The target is a YozE SAM-like domain-containing protein from Lysinibacillus.

Target sequence: MTVNHASVLTKEYFISYLTLIMKSREYTLPQAESFALDFFFKGDNERYGLSTWFQFEKATKEIKEKLFENEVC

Starting antibody Fv, with VH and VL each numbered sequentially: VH: QVQLVESGGGVVQPGRSLRLSCAASGFTFKNNLMHWVRQAPGKGLEWVAVITQFSGTTYSVDSVKGRFTISRDNSKNTLFLQMNSLRAEDTAVYYCAKALHLSSTFYGMDVWGQGTTVTVSS VL: QSVLTQPPSVSAAPGQKVTISCSGSSSNIGYYYVSWYQQLPGTAPKLLIYDNNKRPSGIPDRFSGSKSGTSTTLGITGLQTGDEADYYCGTEDLRSDSGVFGGGTKLTVL

Here is the predicted structure of the unmutated complex.
């Protein structure tokens, strides 16, 4: 595993990570999030510290808000 | 085993407040989204609120926004619902429920408490 | 005014099959995983189906779930009198940022 630095595990990092998974695997946000929990975090929300988990939560929230904007009715 | 136990329900007058608690045991509480779901007498299930694992995000149904606050204390394995400005239409059995997966977007609620009853009447 | 539409009731004889439908939209069933819940009289809901079509441990294979487009279906085969209950579909709705349930379906086993 190549990432162990808190300074590189930002909200922006996770937006890019999740967006890449969603595009390359044709995943919805829930599917991409599940993939990250299984393979990036290995079932442990605190694997890279609590501050990293908060960045991940912020990333999923921002992606969700953008998806709603694109789903304009 | 995995268990959720709600408490804090009761009979109150409109405009008053109640605080519900949900004690969790048998699983790593901090790993799961937690929900409140209510059911008015003779009616269906209504989702009320959800909180993420470390309280970074909360969502609630529009009818309770500004009045109800969901919170959690992971050191005590306890989920809370602070209910202010209670109305007759808030009368229901209130269930706490645990999300099945670690995901913050899944809505599989695999463990439910037995519920605590809130009655709002004059 | 449930976002998810279920028939209010269905019935069938013991041993028969029944299906319960749940219709939504692209912002809920069409995007998110769906789940199904059984509520026996006087009890808390119990998860029957998660992730569209998976059964938790202890749920017999005569309960099945499927999803197509913006609709989901619960199937129950080999009906037993103990299956009389209310059944709810559930998911998330992207537009309201909230969980949603169907209005519920009362199953009667005649």
């Amino acid at each position: 595993m190549t990432v162990n630095h808190a300074s590189v595990l930002t909200k922006e990092y996770f937006i890019s990570y999740l967006t890449l998974i969603m595009k390359s695997r044709e995943y919805t946000l829930p599917q991409a999030e599940s993939f990250a929990l299984d393979f990036f975090f290995k079932g442990d929300n605190e694997r890279y510290g609590l501050s990293t988990w908060f960045q991940f939560e912020k990333a999923t929230k921002e992606i969700k808000e953008k998806l709603f904007e694109n789903e304009v009715c | 085993q995995v268990q959720l136990v709600e408490s804090g329900g009761g009979v109150v007058q409109p405009g008053r407040s109640l605080r519900l608690s949900c004690a969790a045991s048998g699983f790593t509480f901090k790993n799961n989204l937690m929900h409140w779901v209510r059911q008015a007498p003779g009616k269906g299930l209504e989702w009320v609120a959800v909180i993420t694992q470390f309280s970074g995000t909360t969502y609630s149904v529009d009818s309770v926004k500004g009045r109800f606050t969901i919170s959690r204390d992971n050191s005590k394995n306890t989920l809370f619902l602070q209910m202010n400005s209670l109305r007759a239409e808030d009368t229901a059995v209130y269930y706490c429920a645990k999300a099945l997966h670690l995901s913050s977007t899944f809505y599989g609620m695999d463990v439910w408490g037995q519920g605590t009853t809130v009655t709002v009447s004059s | 005014q449930s976002v998810l539409t279920q028939p209010p009731s269905v019935s069938a004889a013991p041993g028969q099959k029944v299906t319960i439908s749940c219709s939504g939209s692209s912002s809920n069933i069409g995007y998110y995983y769906v789940s199904w819940y059984q509520q026996l009289p006087g009890t808390a809901p119990k998860l029957l189906i998660y992730d569209n079509n998976k059964r938790p441990s202890g749920i017999p294979d005569r309960f099945s779930g499927s999803k197509s487009g913006t609709s989901t279906t619960l199937g129950i085969t080999g009906l037993q009198t103990g299956d009389e209950a209310d059944y709810y579909c559930g998911t998330e709705d992207l537009r309201s940022d909230s969980g949603v349930f169907g209005g519920g379906t009362k199953l009667t086993v005649l």

All structures and all gains or losses in binding described here are computed predictions, and none has been checked by experiment.

Q: What does VH T105F, in CDR-H3, do to the starting design?

A: It is predicted to leave binding about the same. VH Thr105 hydrogen-bonds to target Glu33. Phenylalanine has no hydroxyl and instead rests against target Leu29, Glu33 and Lys64, while VH Thr52 loses its hydrogen bond to target Glu57. The added packing may roughly offset the lost polar contacts. The starting design is kept.

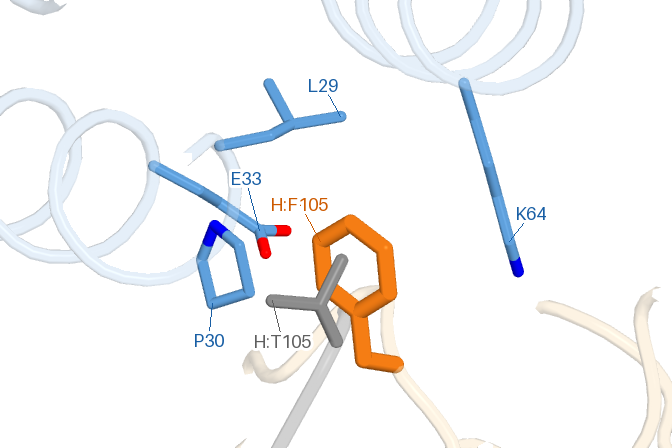
VH T105F is shown with the old side chain in gray, the new one in orange, and target Leu29, Pro30, Glu33 and Lys64 in blue. These views use one predicted model apiece and draw its polar contacts as dashes; the text goes by what most predictions agree on, which may be fewer bonds.

Q: How does the neighbouring replacement VH S104P fare?

A: Predicted binding is essentially unchanged. VH Ser104 hydrogen-bonds to target Glu33 through both backbone and side chain. Proline, which has neither an amide hydrogen nor a hydroxyl, lies against target Trp53 and Phe56 instead. The trade of polar for nonpolar contact appears even, and serine stays.

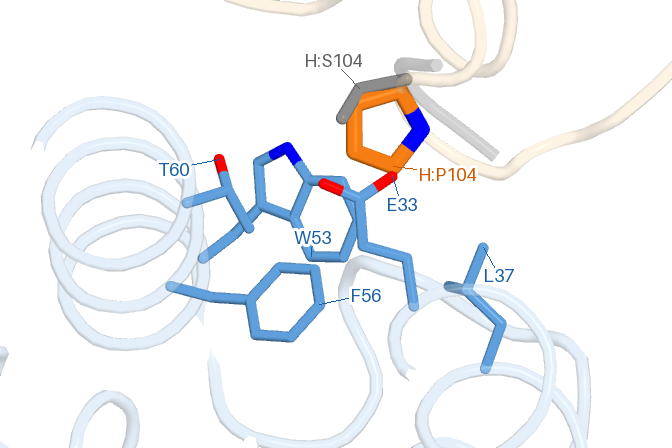
VH S104P is shown near target Glu33, Trp53 and Phe56.

Q: What follows from VL Y31E, in CDR-L1?

A: This mutant is predicted to diminish binding. VL Tyr31 touches target Thr28, Leu29, Pro30 and Leu67 and hydrogen-bonds to the Leu29 backbone. The mutant cannot be placed reliably, so its contacts are unknown, but a charged glutamate is probably a poor substitute for a ring on this largely nonpolar patch.

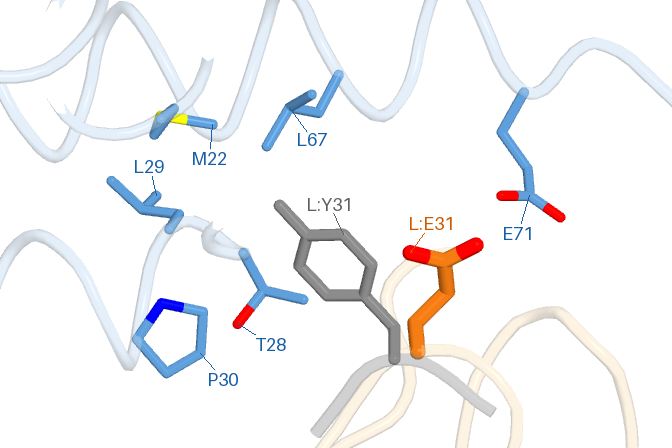
VL Y31E is overlaid on the earlier pose beside target Thr28, Leu29, Pro30 and Leu67.

Q: What is the effect of VH F54L, in CDR-H2?

A: Leucine is predicted to boost binding. VH Phe54 spreads across target Asn45, Glu46, Leu50, Trp53 and Phe54. The smaller leucine keeps target Leu50 and Trp53 and adds a backbone hydrogen bond to target Glu57. Next door, VH Ser55 gains contact with target Phe54 and hydrogen bonds to Glu57, although VL Arg95 parts from target Phe68.

A less bulky hydrophobic side chain may let the loop settle against the target helix, which would explain how a residue can touch less and serve better. This mutant becomes the best design so far.

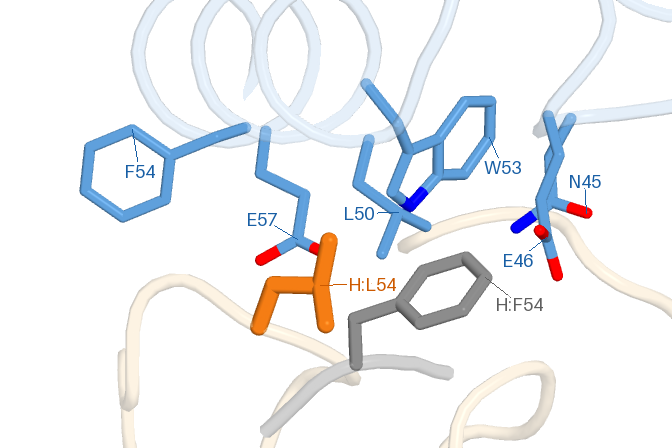
VH F54L appears with target Asn45, Glu46, Leu50, Trp53, Phe54 and Glu57.

Q: With VH Leu54 in place, what does the adjacent VH S55D do?

A: It is predicted to diminish binding sharply. VH Ser55 sits against target Phe54 and Glu57, bonding to the glutamate through backbone and hydroxyl. No dependable structure emerges for the mutant, but aspartate would bring a negative charge next to that carboxylate, making repulsion a likely cause.

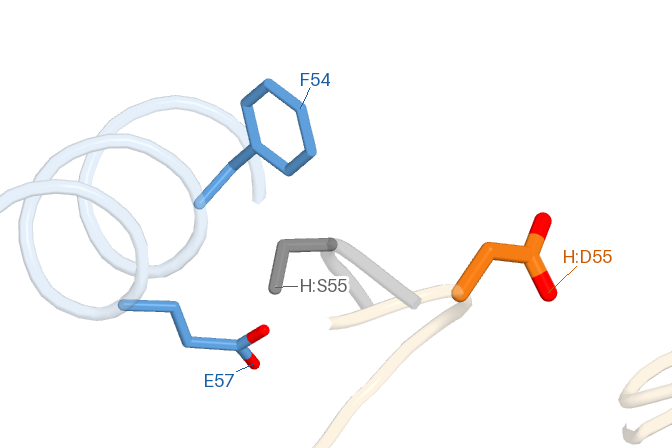
VH S55D is overlaid on the earlier pose beside target Phe54 and Glu57.

Q: How does VH L102P, in CDR-H3, compare with the best design so far?

A: Binding is predicted to diminish. VH Leu102 contacts target Leu37 and Asn45, whereas the proline mutant's placement is uncertain. Proline has less reach and restricts the backbone, so it may lose that packing or reshape the loop.

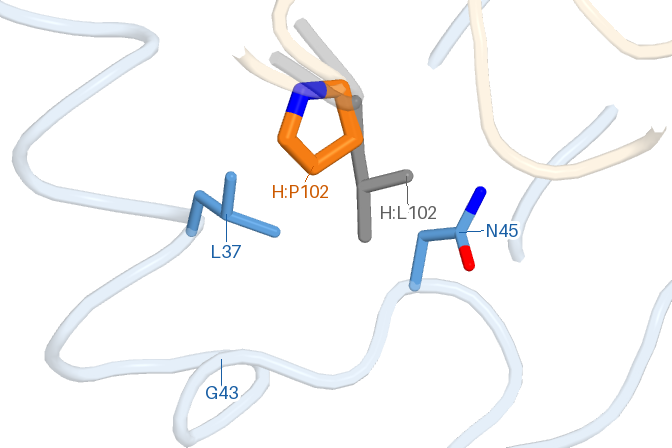
VH L102P is shown near target Leu37, Gly43 and Asn45.

Q: What happens with VL R95D, in CDR-L3?

A: The replacement is predicted to diminish binding greatly. VL Arg95 lies against target Glu71 and forms a salt bridge with it. The mutant has no trustworthy pose, but reversing the charge would plausibly turn that attraction into repulsion.

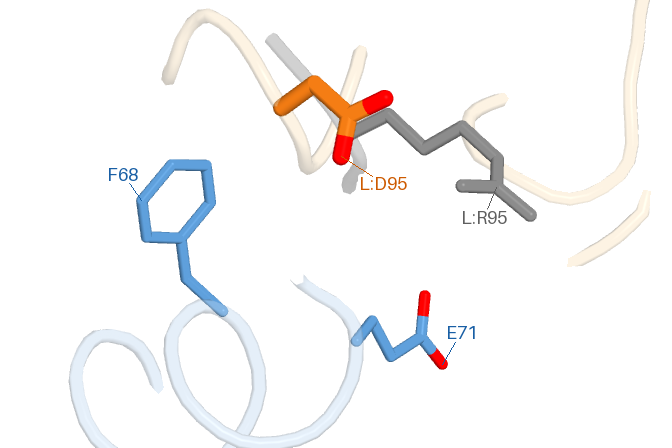
VL R95D appears with target Phe68 and Glu71.

Q: What about VL L94I, one position earlier in that loop?

A: Isoleucine is predicted to diminish binding. VL Leu94 touches target Leu67 and Glu71. Isoleucine keeps both and adds target Phe68, and VH Lys30 gains contact with target Glu46. However, VH Ser55 loses its packing against target Phe54 and its hydrogen bonds to Glu57. Branching next to the backbone may shift how the antibody sits, so that a local gain costs more elsewhere. The replacement is dropped.

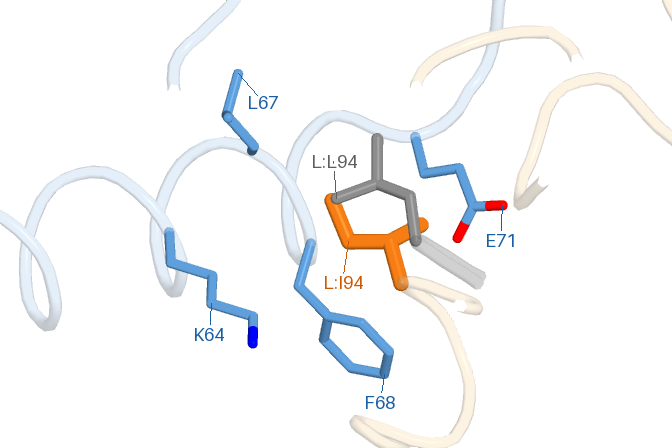
VL L94I is shown among target Lys64, Leu67, Phe68 and Glu71.

Q: Back in CDR-L1, what does VL Y31I do?

A: It is predicted to diminish binding severely. In the best design so far, VL Tyr31 covers target Thr28, Pro30 and Leu67 and bonds to the Leu29 backbone. The mutant's contacts cannot be assigned with confidence. Isoleucine is nonpolar but lacks the flat ring and hydroxyl, which suggests that hydrophobicity alone is insufficient here.

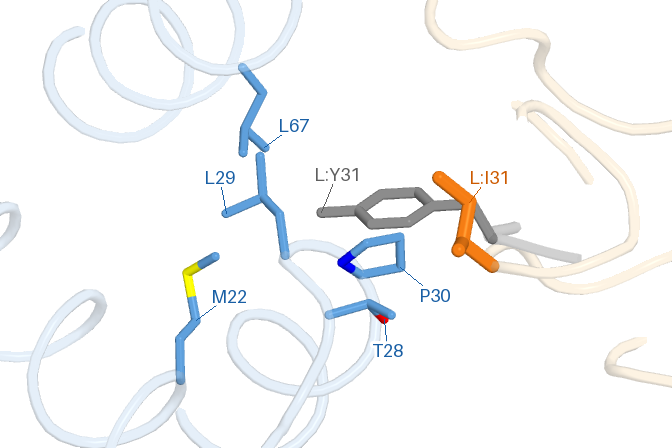
VL Y31I is overlaid on the earlier pose near target Met22, Thr28, Leu29, Pro30 and Leu67.

Q: How does VL Y31V fare at the same position?

A: Valine is predicted to diminish binding steeply, and it yields no reliable pose. It is probably too short to span target Thr28, Pro30 and Leu67, and its side chain cannot hydrogen-bond to the Leu29 backbone. Glutamate, isoleucine and valine all remove ring and hydroxyl together, so they do not reveal which matters more.

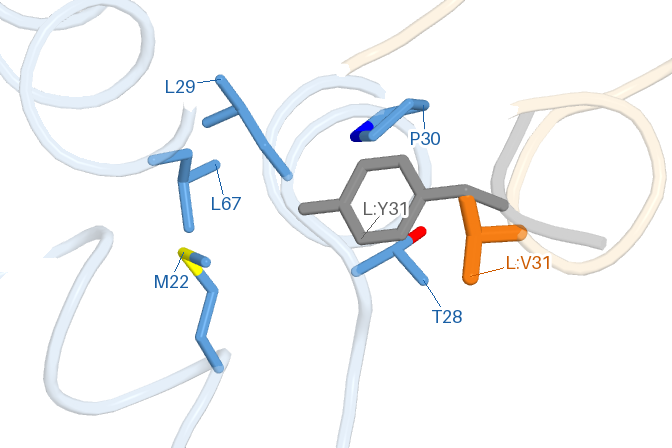
VL Y31V is overlaid on the earlier pose with target Thr28, Leu29, Pro30 and Leu67.

Q: What is the result of VH T57K, in CDR-H2?

A: Binding is predicted to diminish greatly. VH Thr57 rests against target Lys61. The mutant's arrangement is unresolved, but a long, positive side chain beside another lysine could cause both crowding and repulsion.

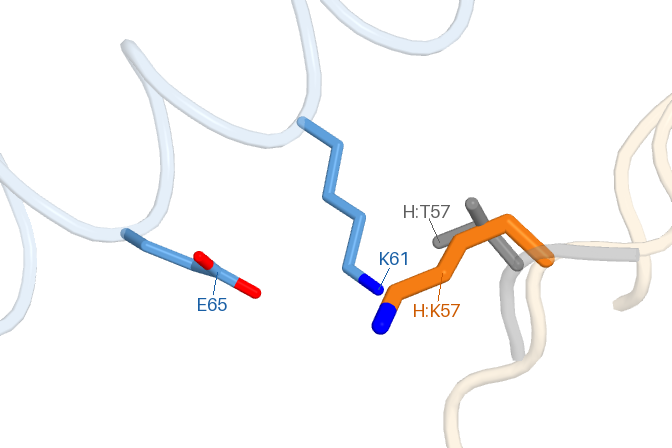
VH T57K is overlaid on the earlier pose beside target Lys61 and Glu65.

Q: Further along CDR-H2, what does VH Y59F do?

A: It is predicted to diminish binding sharply. VH Tyr59 lies against target Lys64, and the mutant cannot be positioned with confidence. Only a hydroxyl is removed, and no hydrogen bond from that group to the target is evident, so the contacts do not explain so large an effect.

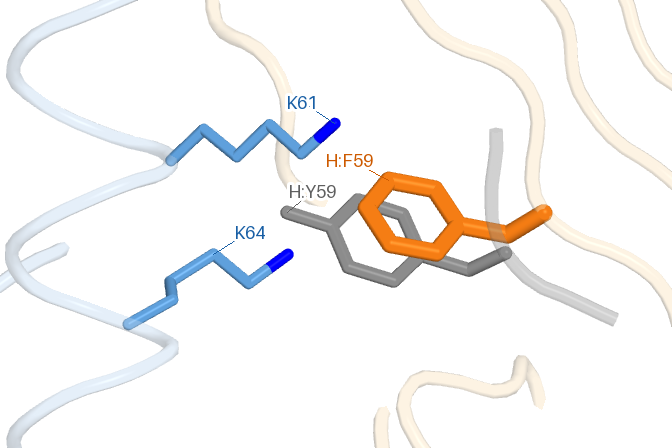
VH Y59F is shown with target Lys61 and Lys64.

Q: How does the design respond to VL R95L, in CDR-L3?

A: Leucine is predicted to diminish binding severely. It cannot reproduce the salt bridge from VL Arg95 to target Glu71, and its own contacts are uncertain. Since a neutral and an acidic replacement both do badly, the arginine's positive charge, perhaps together with its reach, seems important in itself.

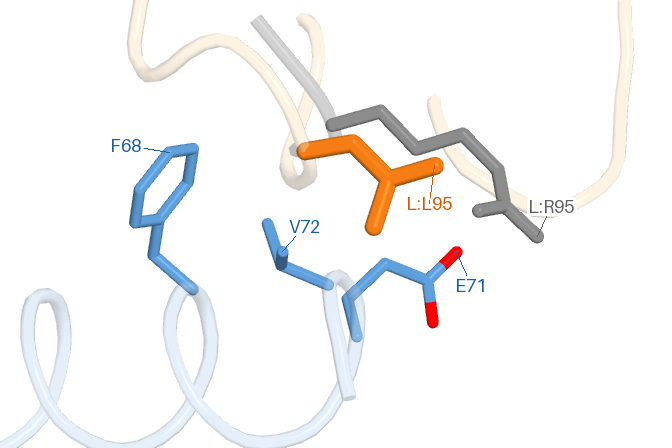
VL R95L is overlaid on the earlier pose near target Phe68, Glu71 and Val72.

Q: What happens with VH G56V, in CDR-H2?

A: This mutant is predicted to boost binding. VH Gly56 only grazes target Glu57. Valine nestles against target Phe54, Glu57 and Lys58, and its backbone hydrogen-bonds to Glu57 and Lys61. VH Leu54 also gains packing against target Phe54 and Glu57, while VH Ser55 gives up its contact with the former and its hydrogen bonds to the latter.

Valine seems to fill space along the helix that glycine leaves empty, taking over part of the serine's role. VH F54L/G56V is now the best design so far.

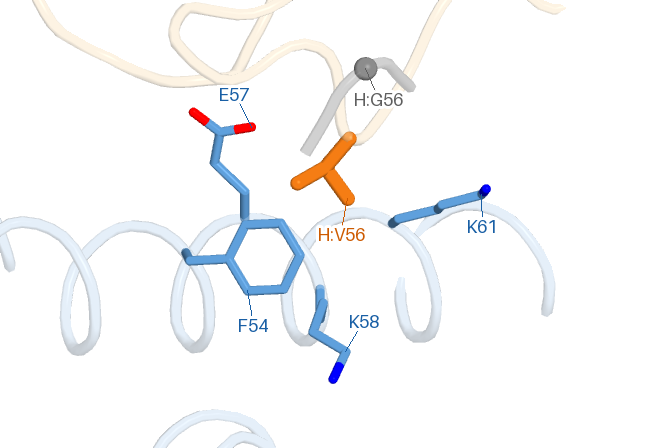
VH G56V appears with target Phe54, Glu57, Lys58 and Lys61.

Q: On that background, what is the effect of VL L94F, in CDR-L3?

A: Phenylalanine is predicted to boost binding. VL Leu94 here touches only target Leu67, whereas the ring also reaches Phe68 and Glu71. VL Arg95 regains its contact with target Phe68 and its salt bridge to Glu71.

Isoleucine reaches the same target residues on the earlier background yet does worse, so reaching them is not enough. A flat aromatic ring, without branching next to the backbone, may fit this patch better. The replacement is carried forward.

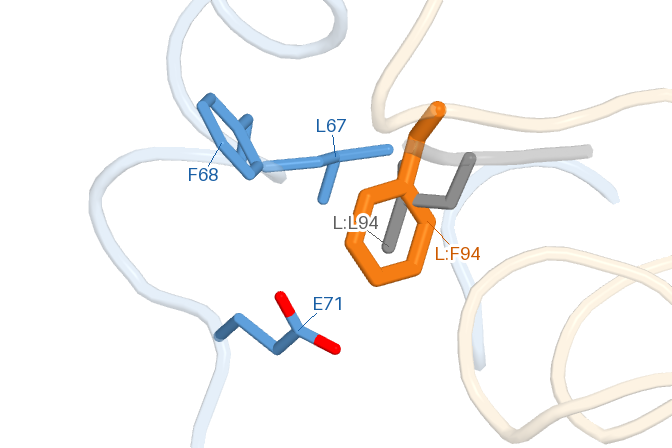
VL L94F is shown beside target Leu67, Phe68 and Glu71.

Q: What follows from VH T52N, in CDR-H2?

A: Binding is predicted to diminish steeply. VH Thr52 hydrogen-bonds to target Glu57, and the mutant gives no dependable pose. Asparagine can also donate hydrogen bonds, but its amide is longer and differently shaped, and it may not fit where the compact hydroxyl does.

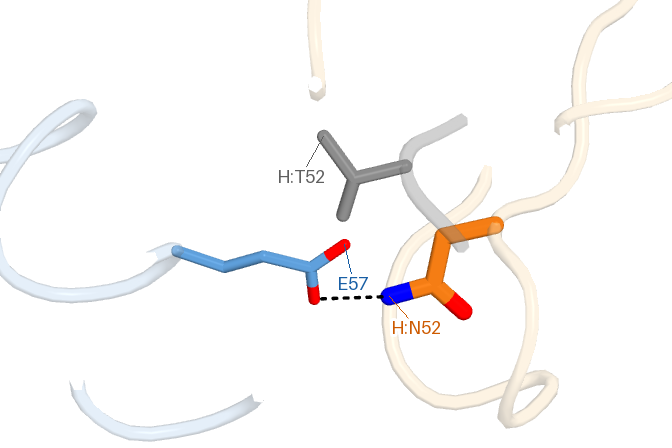
VH T52N appears with target Glu57.

Q: How does VH L54V, in the same loop, fare?

A: Valine is predicted to diminish binding greatly. It keeps the leucine's contacts with target Trp53, Phe54 and Glu57, including the backbone hydrogen bond, but no longer reaches Leu50. Elsewhere, VH Thr57 leaves target Lys61, VH Tyr107 loses its hydrogen bond to the target Pro30 backbone, and VL Tyr31 stops packing against target Leu29. New packing of VH Lys30 with target Glu46 and VL Tyr31 with target Phe68 apparently does not compensate. Leucine stays, seemingly a good middle size between valine and phenylalanine.

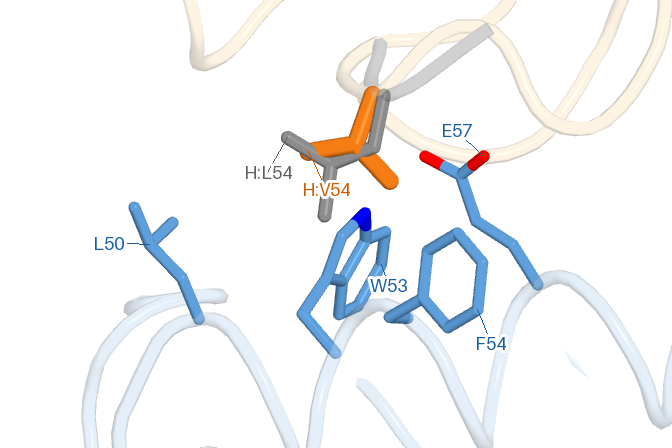
VH L54V is shown among target Leu50, Trp53, Phe54 and Glu57.

The best design overall combines VH F54L/G56V with VL L94F. Together these replacements are predicted to boost binding greatly over the start, although confidence in the modelled interface is only moderate.

Final sequence: VH: QVQLVESGGGVVQPGRSLRLSCAASGFTFKNNLMHWVRQAPGKGLEWVAVITQLSVTTYSVDSVKGRFTISRDNSKNTLFLQMNSLRAEDTAVYYCAKALHLSSTFYGMDVWGQGTTVTVSS VL: QSVLTQPPSVSAAPGQKVTISCSGSSSNIGYYYVSWYQQLPGTAPKLLIYDNNKRPSGIPDRFSGSKSGTSTTLGITGLQTGDEADYYCGTEDFRSDSGVFGGGTKLTVL

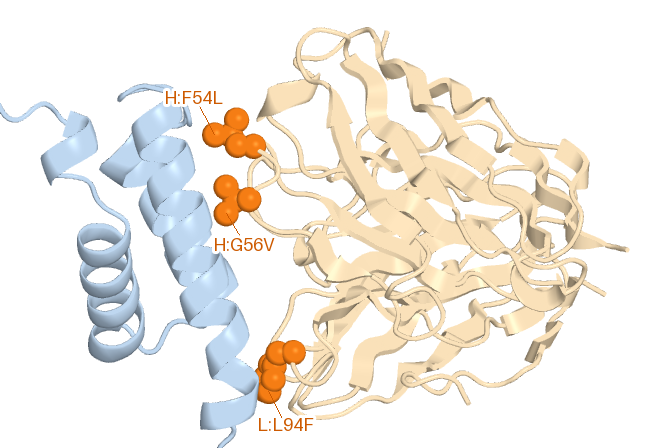
The whole final complex is shown with the target in pale blue, the binder in pale orange, and the side chains that differ from the start as orange spheres.

The predictions favor a binder whose CDR-H2 fits closely along the target's helical surface from Leu50 to Lys64. That means moderately sized hydrophobic side chains, VH Leu54 and Val56, against target Leu50, Trp53 and Phe54, with VH Thr52 and the loop backbone hydrogen-bonding to target Glu57. VH Ser55, Thr57 and Tyr59 are worth keeping, as is VH Leu102 against target Leu37. VH positions 104 and 105 appear more tolerant, though only one replacement is tried at each.

In the light chain, the predictions favor VL Tyr31 on the patch around target Pro30, an aromatic VL Phe94 against target Leu67 and Phe68, and a positive VL Arg95 opposite target Glu71. Salt bridges from VH Lys30 to target Glu46 and from VL Glu92 to target Lys64 also appear in the model, but no mutant tests them.

The predictions argue against placing like charges beside target Glu57, Lys61 or Glu71, and against valine at VH 54, proline at VH 102, isoleucine at VL 94 or a nonaromatic residue at VL 31. Even mild-looking replacements, such as VH T52N and VH Y59F, are expected to cost a great deal of binding.